Substitutions in a minibinder against a Hyphomicrobiales DUF995 domain-containing protein

Target sequence: MMRALAVLLFSALAVPQAFADRLDAREIRQVVPGDWSGTYKDAPIVLSIAADGTVKGRYSGISATGHWTIKRVRDGDDRICLTFSSIISATKCGELFRSGNSVIYGYINRGKPRLWLRRS

Starting binder, 88 residues: DEEYEVNPEKAKAFKNFLKKVLREYGDEVTEEEKKELRKIVKIAEKVLKDYKKNGKADPHLLLDPIDWFIKFTEKYPEIAEEFEREIN

Modelled complex:
């Protein structure tokens, strides 16, 4: 079943291509620590991200802990890797973008970010 | 790039938790939800059996079940709270 509410939020927050700002490793380290709320795969997510690489989160009603790292890519865009461990352990790496001072988004799939976060 | 791995101790706890939900919330949840919960219990049993036999199991078997369960707990916050205490 499609999660229509998260799809509607994604559509309302589309960022014009000309103003998208992809983050490099330095910017990821500067921007990512903090408290965030938004959506992942069309469901609500809340993250507390620490500079030391730890992450605490809640995905809908379920909490999880994990970590984040930066993967540097030669001649390409640096990537953030998020790992969460619960019933399954999942690691996802991808490019990260910002929109203004309070929004980051990434894990683009078919032109749509699967991760969208607003600073809390 | 995505990588997944089953945590067998938590998968067992998840299975037992779902059985508890069926026992304790059977009169509060719908028949369709009970059917789905029973289906997920069977999937978790297969995952644990595969892990016992092979030392690993296919984590993709649990992706849809976990996504369904997360949405299910949005409807039943008391179940979500119990899950957090017992599994997380």
């Amino acid at each position: 079943m499609m999660r229509a509410l998260a799809v509607l939020l994604f559509s309302a927050l589309a960022v014009p291509q000309a103003f998208a700002d992809r983050l490099d490793a330095r910017e990821i380290r500067q921007v990512v620590p903090g408290d965030w709320s938004g959506t992942y795969k069309d469901a609500p997510i809340v993250l507390s991200i620490a500079a030391d690489g730890t992450v605490k989160g809640r995905y809908s009603g379920i909490s999880a802990t994990g970590h984040w790292t930066i993967k540097r890519v030669r001649d390409g865009d640096d990537r953030i890797c998020l790992t969460f461990s619960s019933i399954i352990s999942a690691t996802k790496c991808g490019e990260l973008f910002r929109s203004g001072n309070s929004v980051i988004y990434g894990y683009i799939n078919r032109g749509k970010p699967r991760l969208w976060l607003r600073r809390s | 790039d995505e990588e997944y791995e089953v945590n067998p101790e938590k998968a067992k706890a998840f299975k037992n938790f779902l059985k508890k939900v069926l026992r304790e919330y059977g009169d509060e949840v719908t028949e369709e939800e009970k059917k789905e919960l029973r289906k997920i219990v069977k999937i978790a049993e297969k995952v644990l059996k595969d892990y016992k036999k092979n030392g690993k199991a296919d984590p993709h078997l649990l992706l849809d079940p976990i996504d369904w369960f997360i949405k299910f707990t949005e409807k039943y916050p008391e179940i979500a709270e119990e899950f957090e205490r017992e599994i997380n």

The site is a stretch of the target's strands and loops. The binder's first strand pairs with target residues Ser89 to Cys93, while its helices cover the target's Ile87, Ile88 and Tyr59 to Ser63. All structures and changes in binding come from computation, and none has been checked by experiment. Substitutions are always in the binder, and the running best begins as the starting design.

The first mutant is Asp1→Ala/Glu3→Gln/Glu84→Leu. Asp1 and Glu3 form backbone hydrogen bonds with the target's Cys93 and Thr91, and Glu84 hydrogen-bonds to its Ser63. The modelled interaction gets much weaker, and no reliable bound arrangement emerges. Leucine cannot supply a side-chain hydrogen bond, which may contribute.

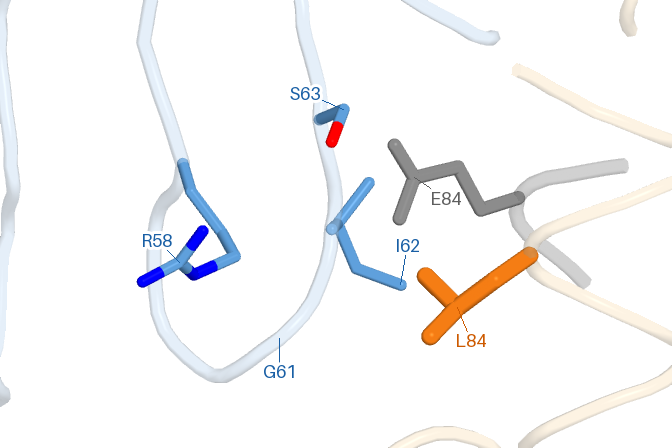
Glu84→Leu beside target Arg58 and Gly61 to Ser63, with the old side chain gray, the new one orange and target residues blue. Throughout, dashed lines are the polar contacts of just the one model drawn; the text follows the consensus of the predictions, so the two can differ.

In Val6→Ala/Ala11→Arg/Asp67→Ser, the original residues only graze the target: Val6 at Ile87 and Ile88, Ala11 at Ile87, Asp67 at Lys41. This is predicted to impair binding severely. The binder's placement becomes uncertain, and such faint starting contacts do not explain why.

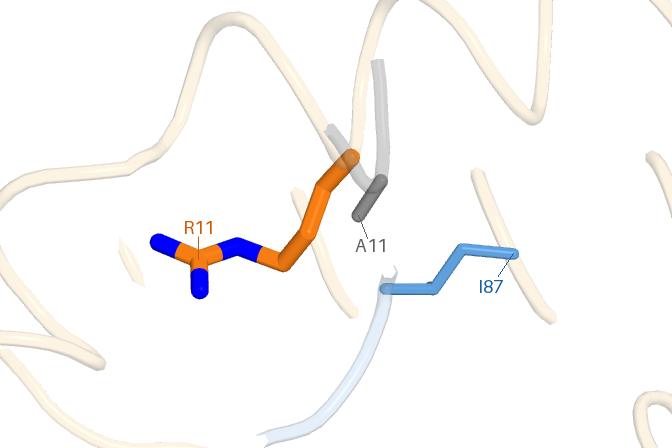
Ala11→Arg near target Ile87, with the mutant laid onto the earlier pose.

Glu3→Thr/Glu74→Gly alters the strand residue paired with target Thr91 and a helix residue hydrogen-bonded to target Ser60. The mutant is expected to be a much stronger binder and becomes the running best. Thr3 keeps the backbone pairing, Gly74 only brushes the target's Ser60 and Gly61, and the binder's Asp67 gains a hydrogen bond to target Tyr59. Threonine favors strands and glycine may let the helix settle closer; either could be responsible.

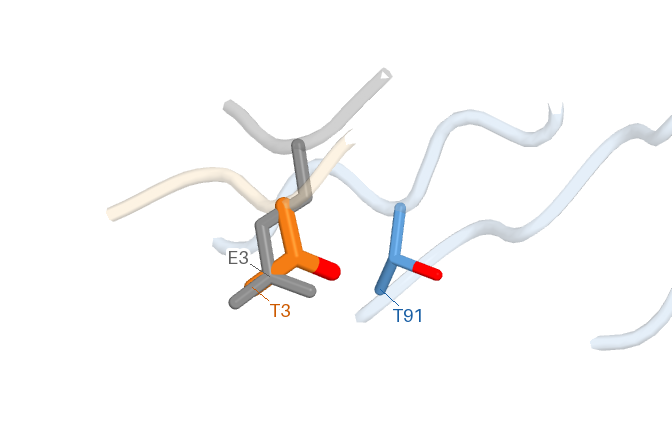
Glu3→Thr opposite target Thr91.

Next comes Leu63→Glu/Ile66→Leu/Glu84→Asn. Leu63 rests on the target's Ile88 and Ile66 on its Ile87 and Ile88, while Glu84 now bonds to its Arg58 and Ser63. The modelled interaction gets stronger, and all three are carried forward. Glu63 forms a salt bridge with target Lys92, and Leu66 preserves the hydrophobic contacts. Asn84 gives up Arg58 but hydrogen-bonds to the target backbone at both Gly61 and Ser63, plausibly a good fit for a short amide.

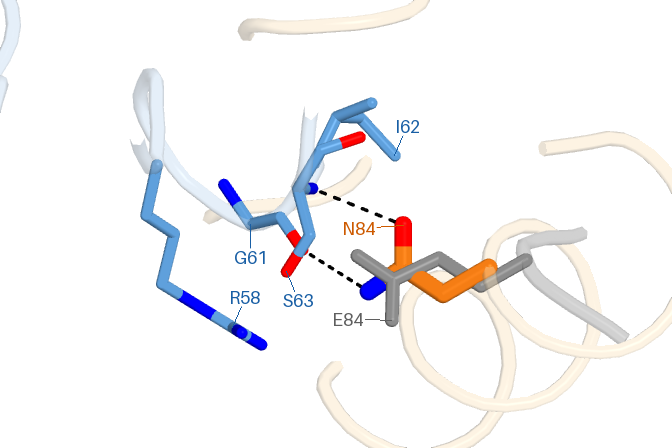
Glu84→Asn beside target Arg58 and Gly61 to Ser63.

Glu5→Met/Phe83→Lys replaces a residue backbone-paired with target Ser89 and a ring lying against target Ile62 and Ile87. Predicted binding is greatly impaired. Lys83 reaches only Ile62, and the backbone bonds from binder positions 5 and 7 disappear. A charge probably suits this hydrophobic patch poorly, though Met5 may share the blame.

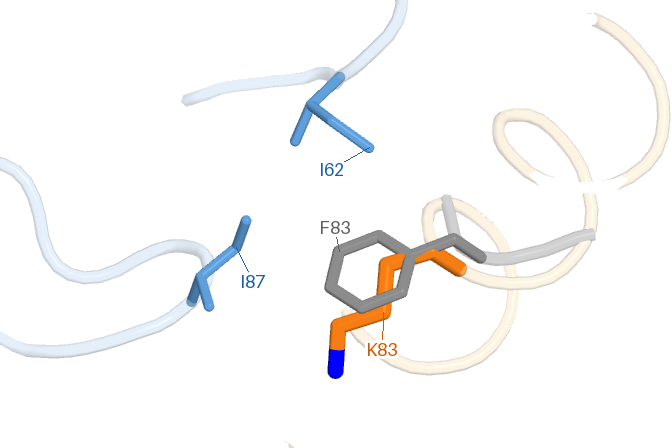
Phe83→Lys with target Ile62 and Ile87.

In Asp1→Glu/Gly74→Val, Asp1 starts with salt bridges to the target's Lys71 and Arg79 and a backbone bond to its Cys93; Gly74 bonds through its backbone to target Ser60. A far weaker binder is expected. Glu1 keeps only the Cys93 bond, and binder positions 70 and 74 both lose their bonds to Ser60. The branched valine may push the helix away from that loop.

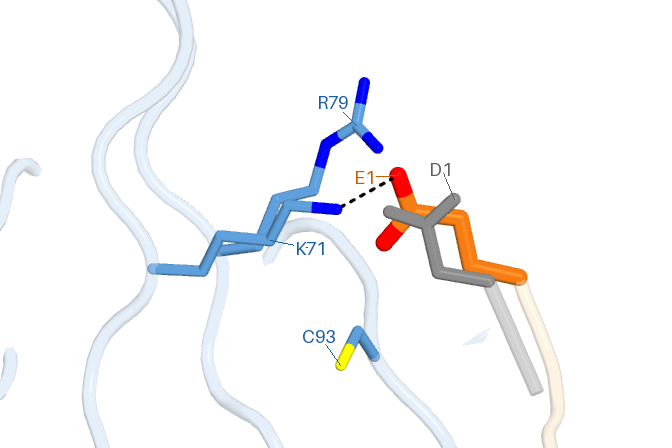
Asp1→Glu with target Lys71, Arg79 and Cys93.

Tyr25→Arg/Ile70→Ala combines a position without lasting target contact and one that touches the target's Tyr59, Ser60 and Ile62. The pair is predicted to improve binding and joins the running best. Arg25 still makes no stable contact. Ala70 lets go of Ile62, but the binder's Phe69 now meets it, and the binder's Thr73 bonds to the backbone of target Gly61. The smaller side chain may allow a closer approach, although an indirect effect of Arg25 remains possible.

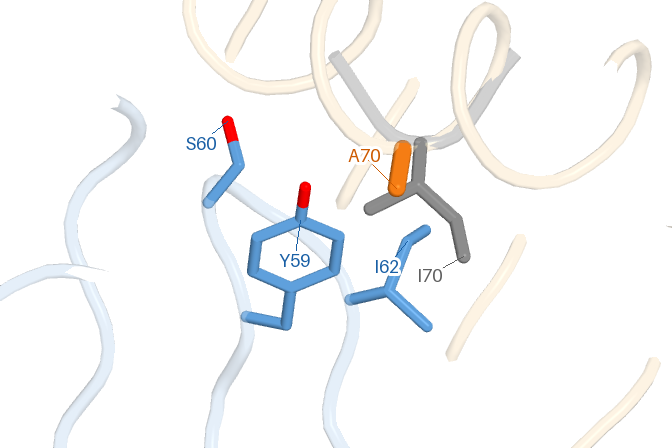
Ile70→Ala with target Tyr59, Ser60 and Ile62.

Glu2→Ser/Leu62→His changes residues lying against the target's Lys92 and Ile88, respectively. The modelled interaction gets weaker. Ser2 hydrogen-bonds to Lys92, but His62 leaves Ile88, and the binder's Asn7 loses its backbone bond to target Ile87. Losing nonpolar cover over Ile88 is a plausible cause.

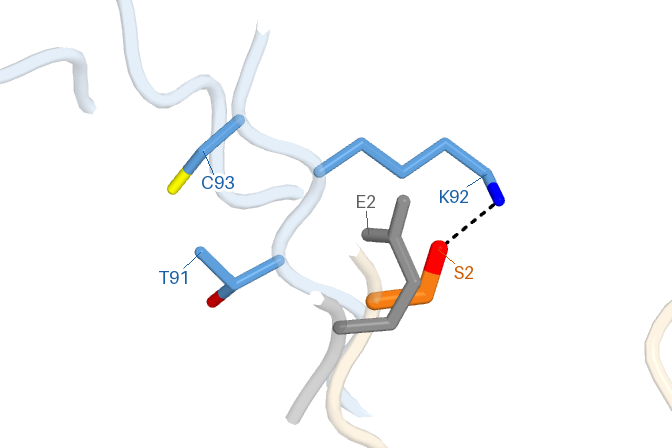
Glu2→Ser beside target Thr91, Lys92 and Cys93.

Both positions in Ala11→Ile/Ile87→Leu face the target's Ile87, Ala11 only faintly. Predicted binding is essentially unchanged, so the running best stays. Ile11 remains peripheral and Leu87 keeps the contact, as might be expected of a similar hydrophobic side chain.

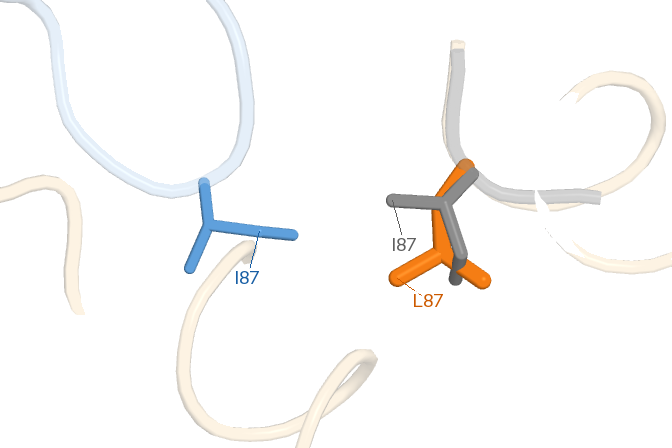
Binder Ile87→Leu against target Ile87.

Asp1→Ile/Glu5→His involves Asp1, now salt-bridged to target Arg79 and touching Cys93, and Glu5, paired with target Ser89. The modelled interaction holds about level. Ile1 loses the salt bridge, which therefore seems dispensable. His5 keeps the pairing, a bond made by the main chain.

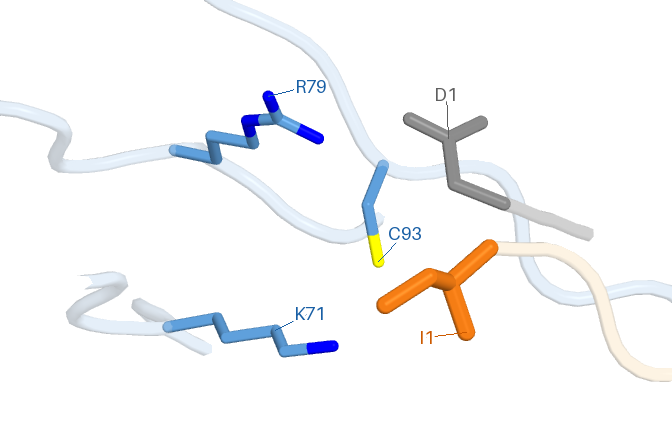
Asp1→Ile with target Lys71, Arg79 and Cys93.

Asp1→Val/Thr73→Trp removes the same aspartate along with a threonine that bonds to the target's Gly61 backbone and touches its Ile62. This mutant is expected to be a much weaker binder. Val1 makes only glancing contact. Trp73 still touches Ile62 but loses the hydrogen bond, and the binder's Asp67, Phe69 and Lys71 lose contacts too. Since position 1 tolerates isoleucine, the bulky tryptophan is the likelier cause.

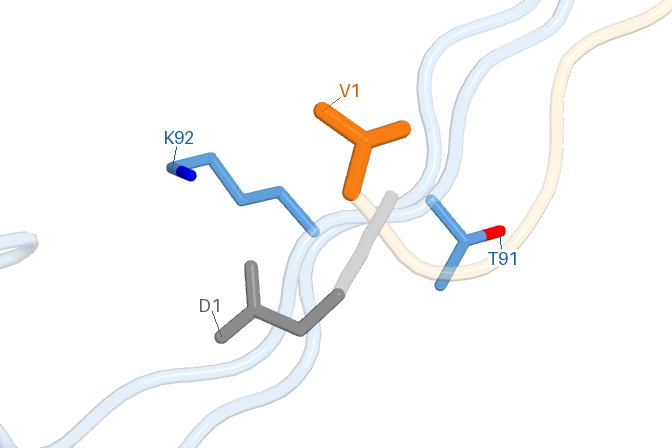
Asp1→Val near target Thr91 and Lys92, with the old binder laid onto the new pose.

In Glu2→Leu/Tyr4→Met, both original residues contact target Lys92, Tyr4 through a hydrogen bond, and Tyr4 also covers target Ile88 and Ala90. Little change in binding is predicted. Leu2 stays against Lys92 and Met4 keeps the nonpolar contacts, which apparently suffice even though the hydrogen bond and the binder's Glu63 salt bridge are gone.

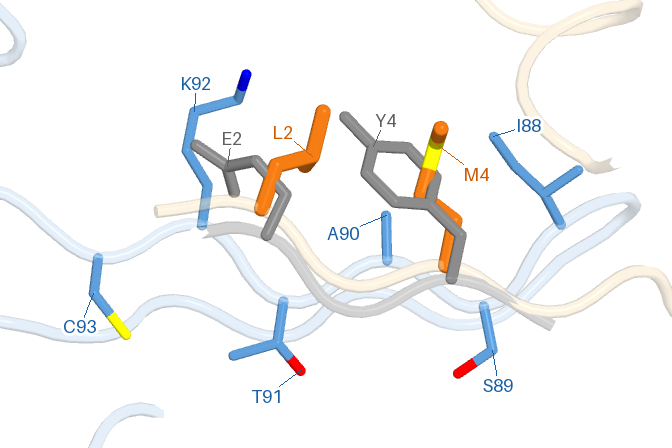
Glu2→Leu/Tyr4→Met along target Ile88 to Cys93.

Asp1→Thr/Ala80→Ser changes the partner of target Arg79 and an alanine resting on target Gly61. The mutant is expected to bind about as well as the running best. Thr1 makes a backbone bond to target Cys93, and Ser80 hydrogen-bonds to target Arg58 and Gly61. The binder's Thr73 loses its own Gly61 bond, so gains and losses may cancel.

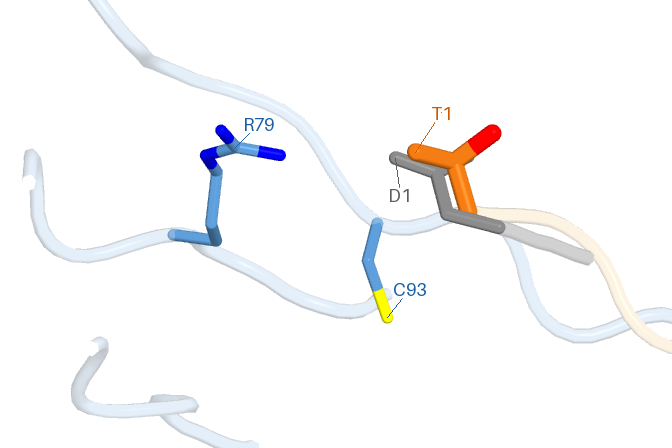
Asp1→Thr with target Arg79 and Cys93.

Asp1→Ser/Glu63→Arg replaces two acids that form salt bridges with the target's Arg79 and Lys92. The modelled interaction is much the same. Both bridges vanish, Ser1 makes only light contacts, and Arg63 skims target Ile88. These charge pairs appear to contribute little, perhaps because water competes for them.

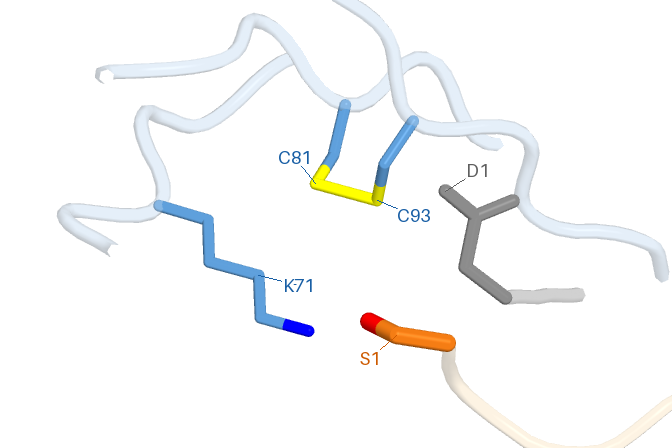
Asp1→Ser near target Lys71, Cys81 and Cys93, with the old binder laid onto the new pose.

Thr73→Val/Ala80→Leu alters two residues at the target's Gly61, one hydrogen-bonded to it and one resting on it. The modelled interaction gets far weaker. Both new side chains touch target Ile62, but the Gly61 bond is lost, as is the bond from the binder's Asp67 to target Tyr59. Valine resembles threonine without its hydroxyl, suggesting that this group matters here, although Leu80 may also crowd the loop.

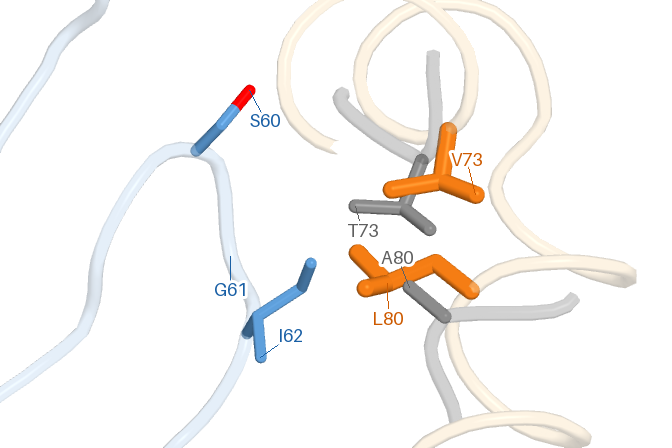
Thr73→Val/Ala80→Leu with target Ser60, Gly61 and Ile62.

In Ala11→Leu/Ala80→Ser, the first alanine lies at the fringe of target Ile87 and the second against target Gly61. Binding is predicted neither to improve nor to suffer. Leu11 makes fuller contact with Ile87, and Ser80 again bonds to target Arg58 and Gly61. Why these additions bring no gain is not evident from the contacts.

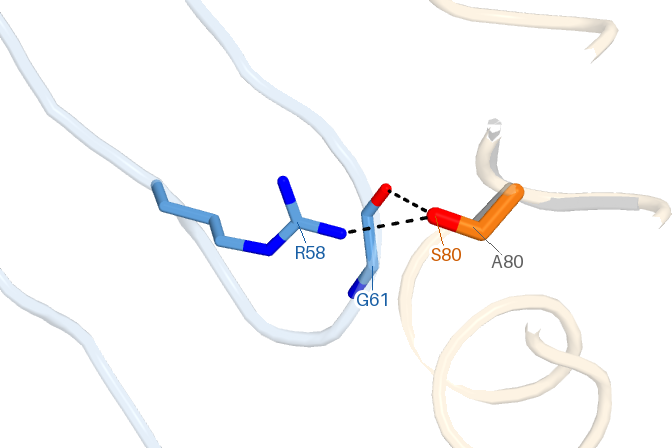
Ala80→Ser with target Arg58 and Gly61.

Asn7→Phe/Ala70→Trp changes a residue backbone-bonded to target Ile87 and one nestled against target Tyr59 and Ser60. It is predicted to impair binding sharply. Both keep their backbone bonds, and Phe7 and Trp70 add contacts with target Ser89 and Ile62, respectively. However, the binder's Phe69 and Thr73 lose the contacts that arrived with Ala70, consistent with a need for a small residue there.

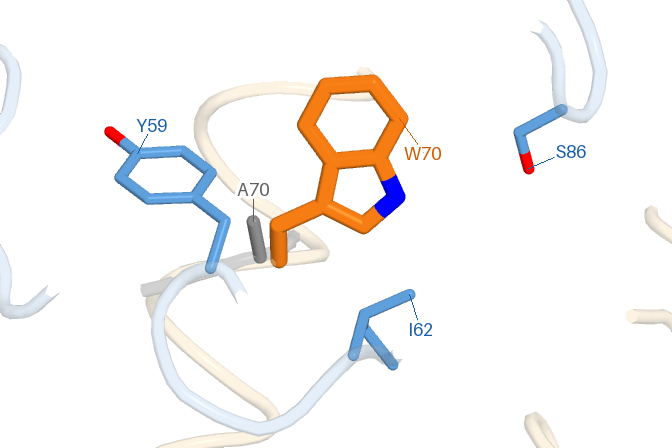
Ala70→Trp with target Tyr59, Ile62 and Ser86.

Ala11→Ile/Asn84→Gln pairs the alanine near target Ile87 with the asparagine that bonds to the target's Gly61 and Ser63 backbone. A weaker binder is expected. Ile11 stays marginal, while Gln84 holds Ser63 but loses Gly61 and the neighboring Ile62. Ile11 was tolerated earlier, so glutamine's extra length is the more probable cause.

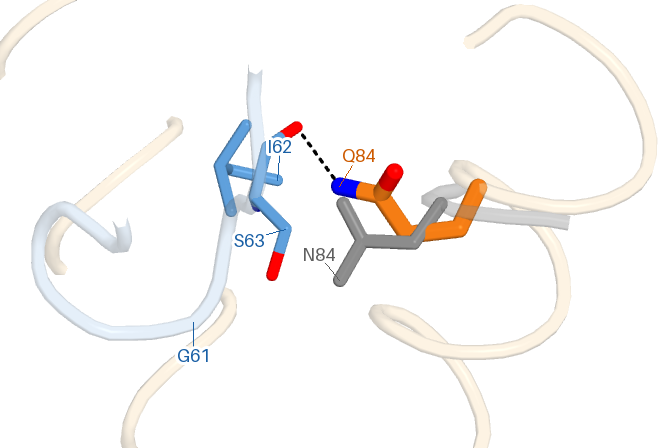
Asn84→Gln with target Gly61, Ile62 and Ser63.

Asp67→Glu/Asn84→Glu replaces that asparagine and an aspartate that bonds to the target's Lys41 and Tyr59. The modelled interaction gets weaker. Glu67 keeps the Lys41 salt bridge but leaves Tyr59, and Glu84 contacts only target Ser63. Both side chains may be too long to engage their partners together.

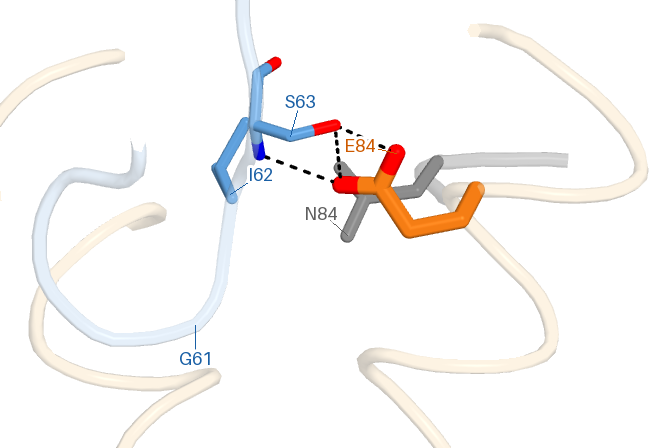
Asn84→Glu with target Gly61, Ile62 and Ser63.

The overall best carries Glu3→Thr/Tyr25→Arg/Leu63→Glu/Ile66→Leu/Ile70→Ala/Glu74→Gly/Glu84→Asn. It has a confidently modelled interface and is expected to be a much stronger binder than the starting design.

Final binder: DETYEVNPEKAKAFKNFLKKVLRERGDEVTEEEKKELRKIVKIAEKVLKDYKKNGKADPHLLEDPLDWFAKFTGKYPEIAEEFNREIN

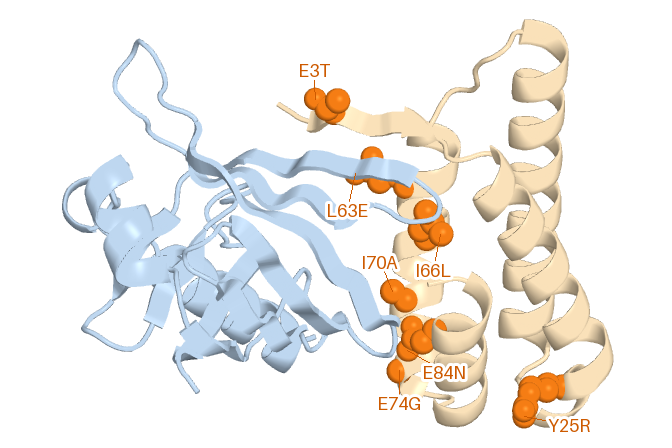
The final complex, with the target pale blue, the binder pale orange and side chains that differ from the start as orange spheres.

The predictions favor a binder strand whose backbone pairs with the target's Ile87, Ser89 and Thr91, supported by hydrophobic cover over the target's Ile62, Ile87 and Ile88. Binder Tyr4, Phe14, Leu62, Leu66, Phe69, Phe83 and Ile87 provide that cover, and similar nonpolar residues are tolerated at 4 and 87. Facing the target's Tyr59 to Ser63, the predictions favor small residues at binder positions 70, 74 and 80, and short polar ones at Asp67, Thr73 and Asn84. The salt bridges from binder positions 1 and 63 appear optional. Because substitutions were made in groups, these assignments are inferences, but the changes to avoid appear to be added bulk against the target's Ser60 and Gly61, longer side chains at binder position 84, and polar or charged groups at binder positions 62 and 83.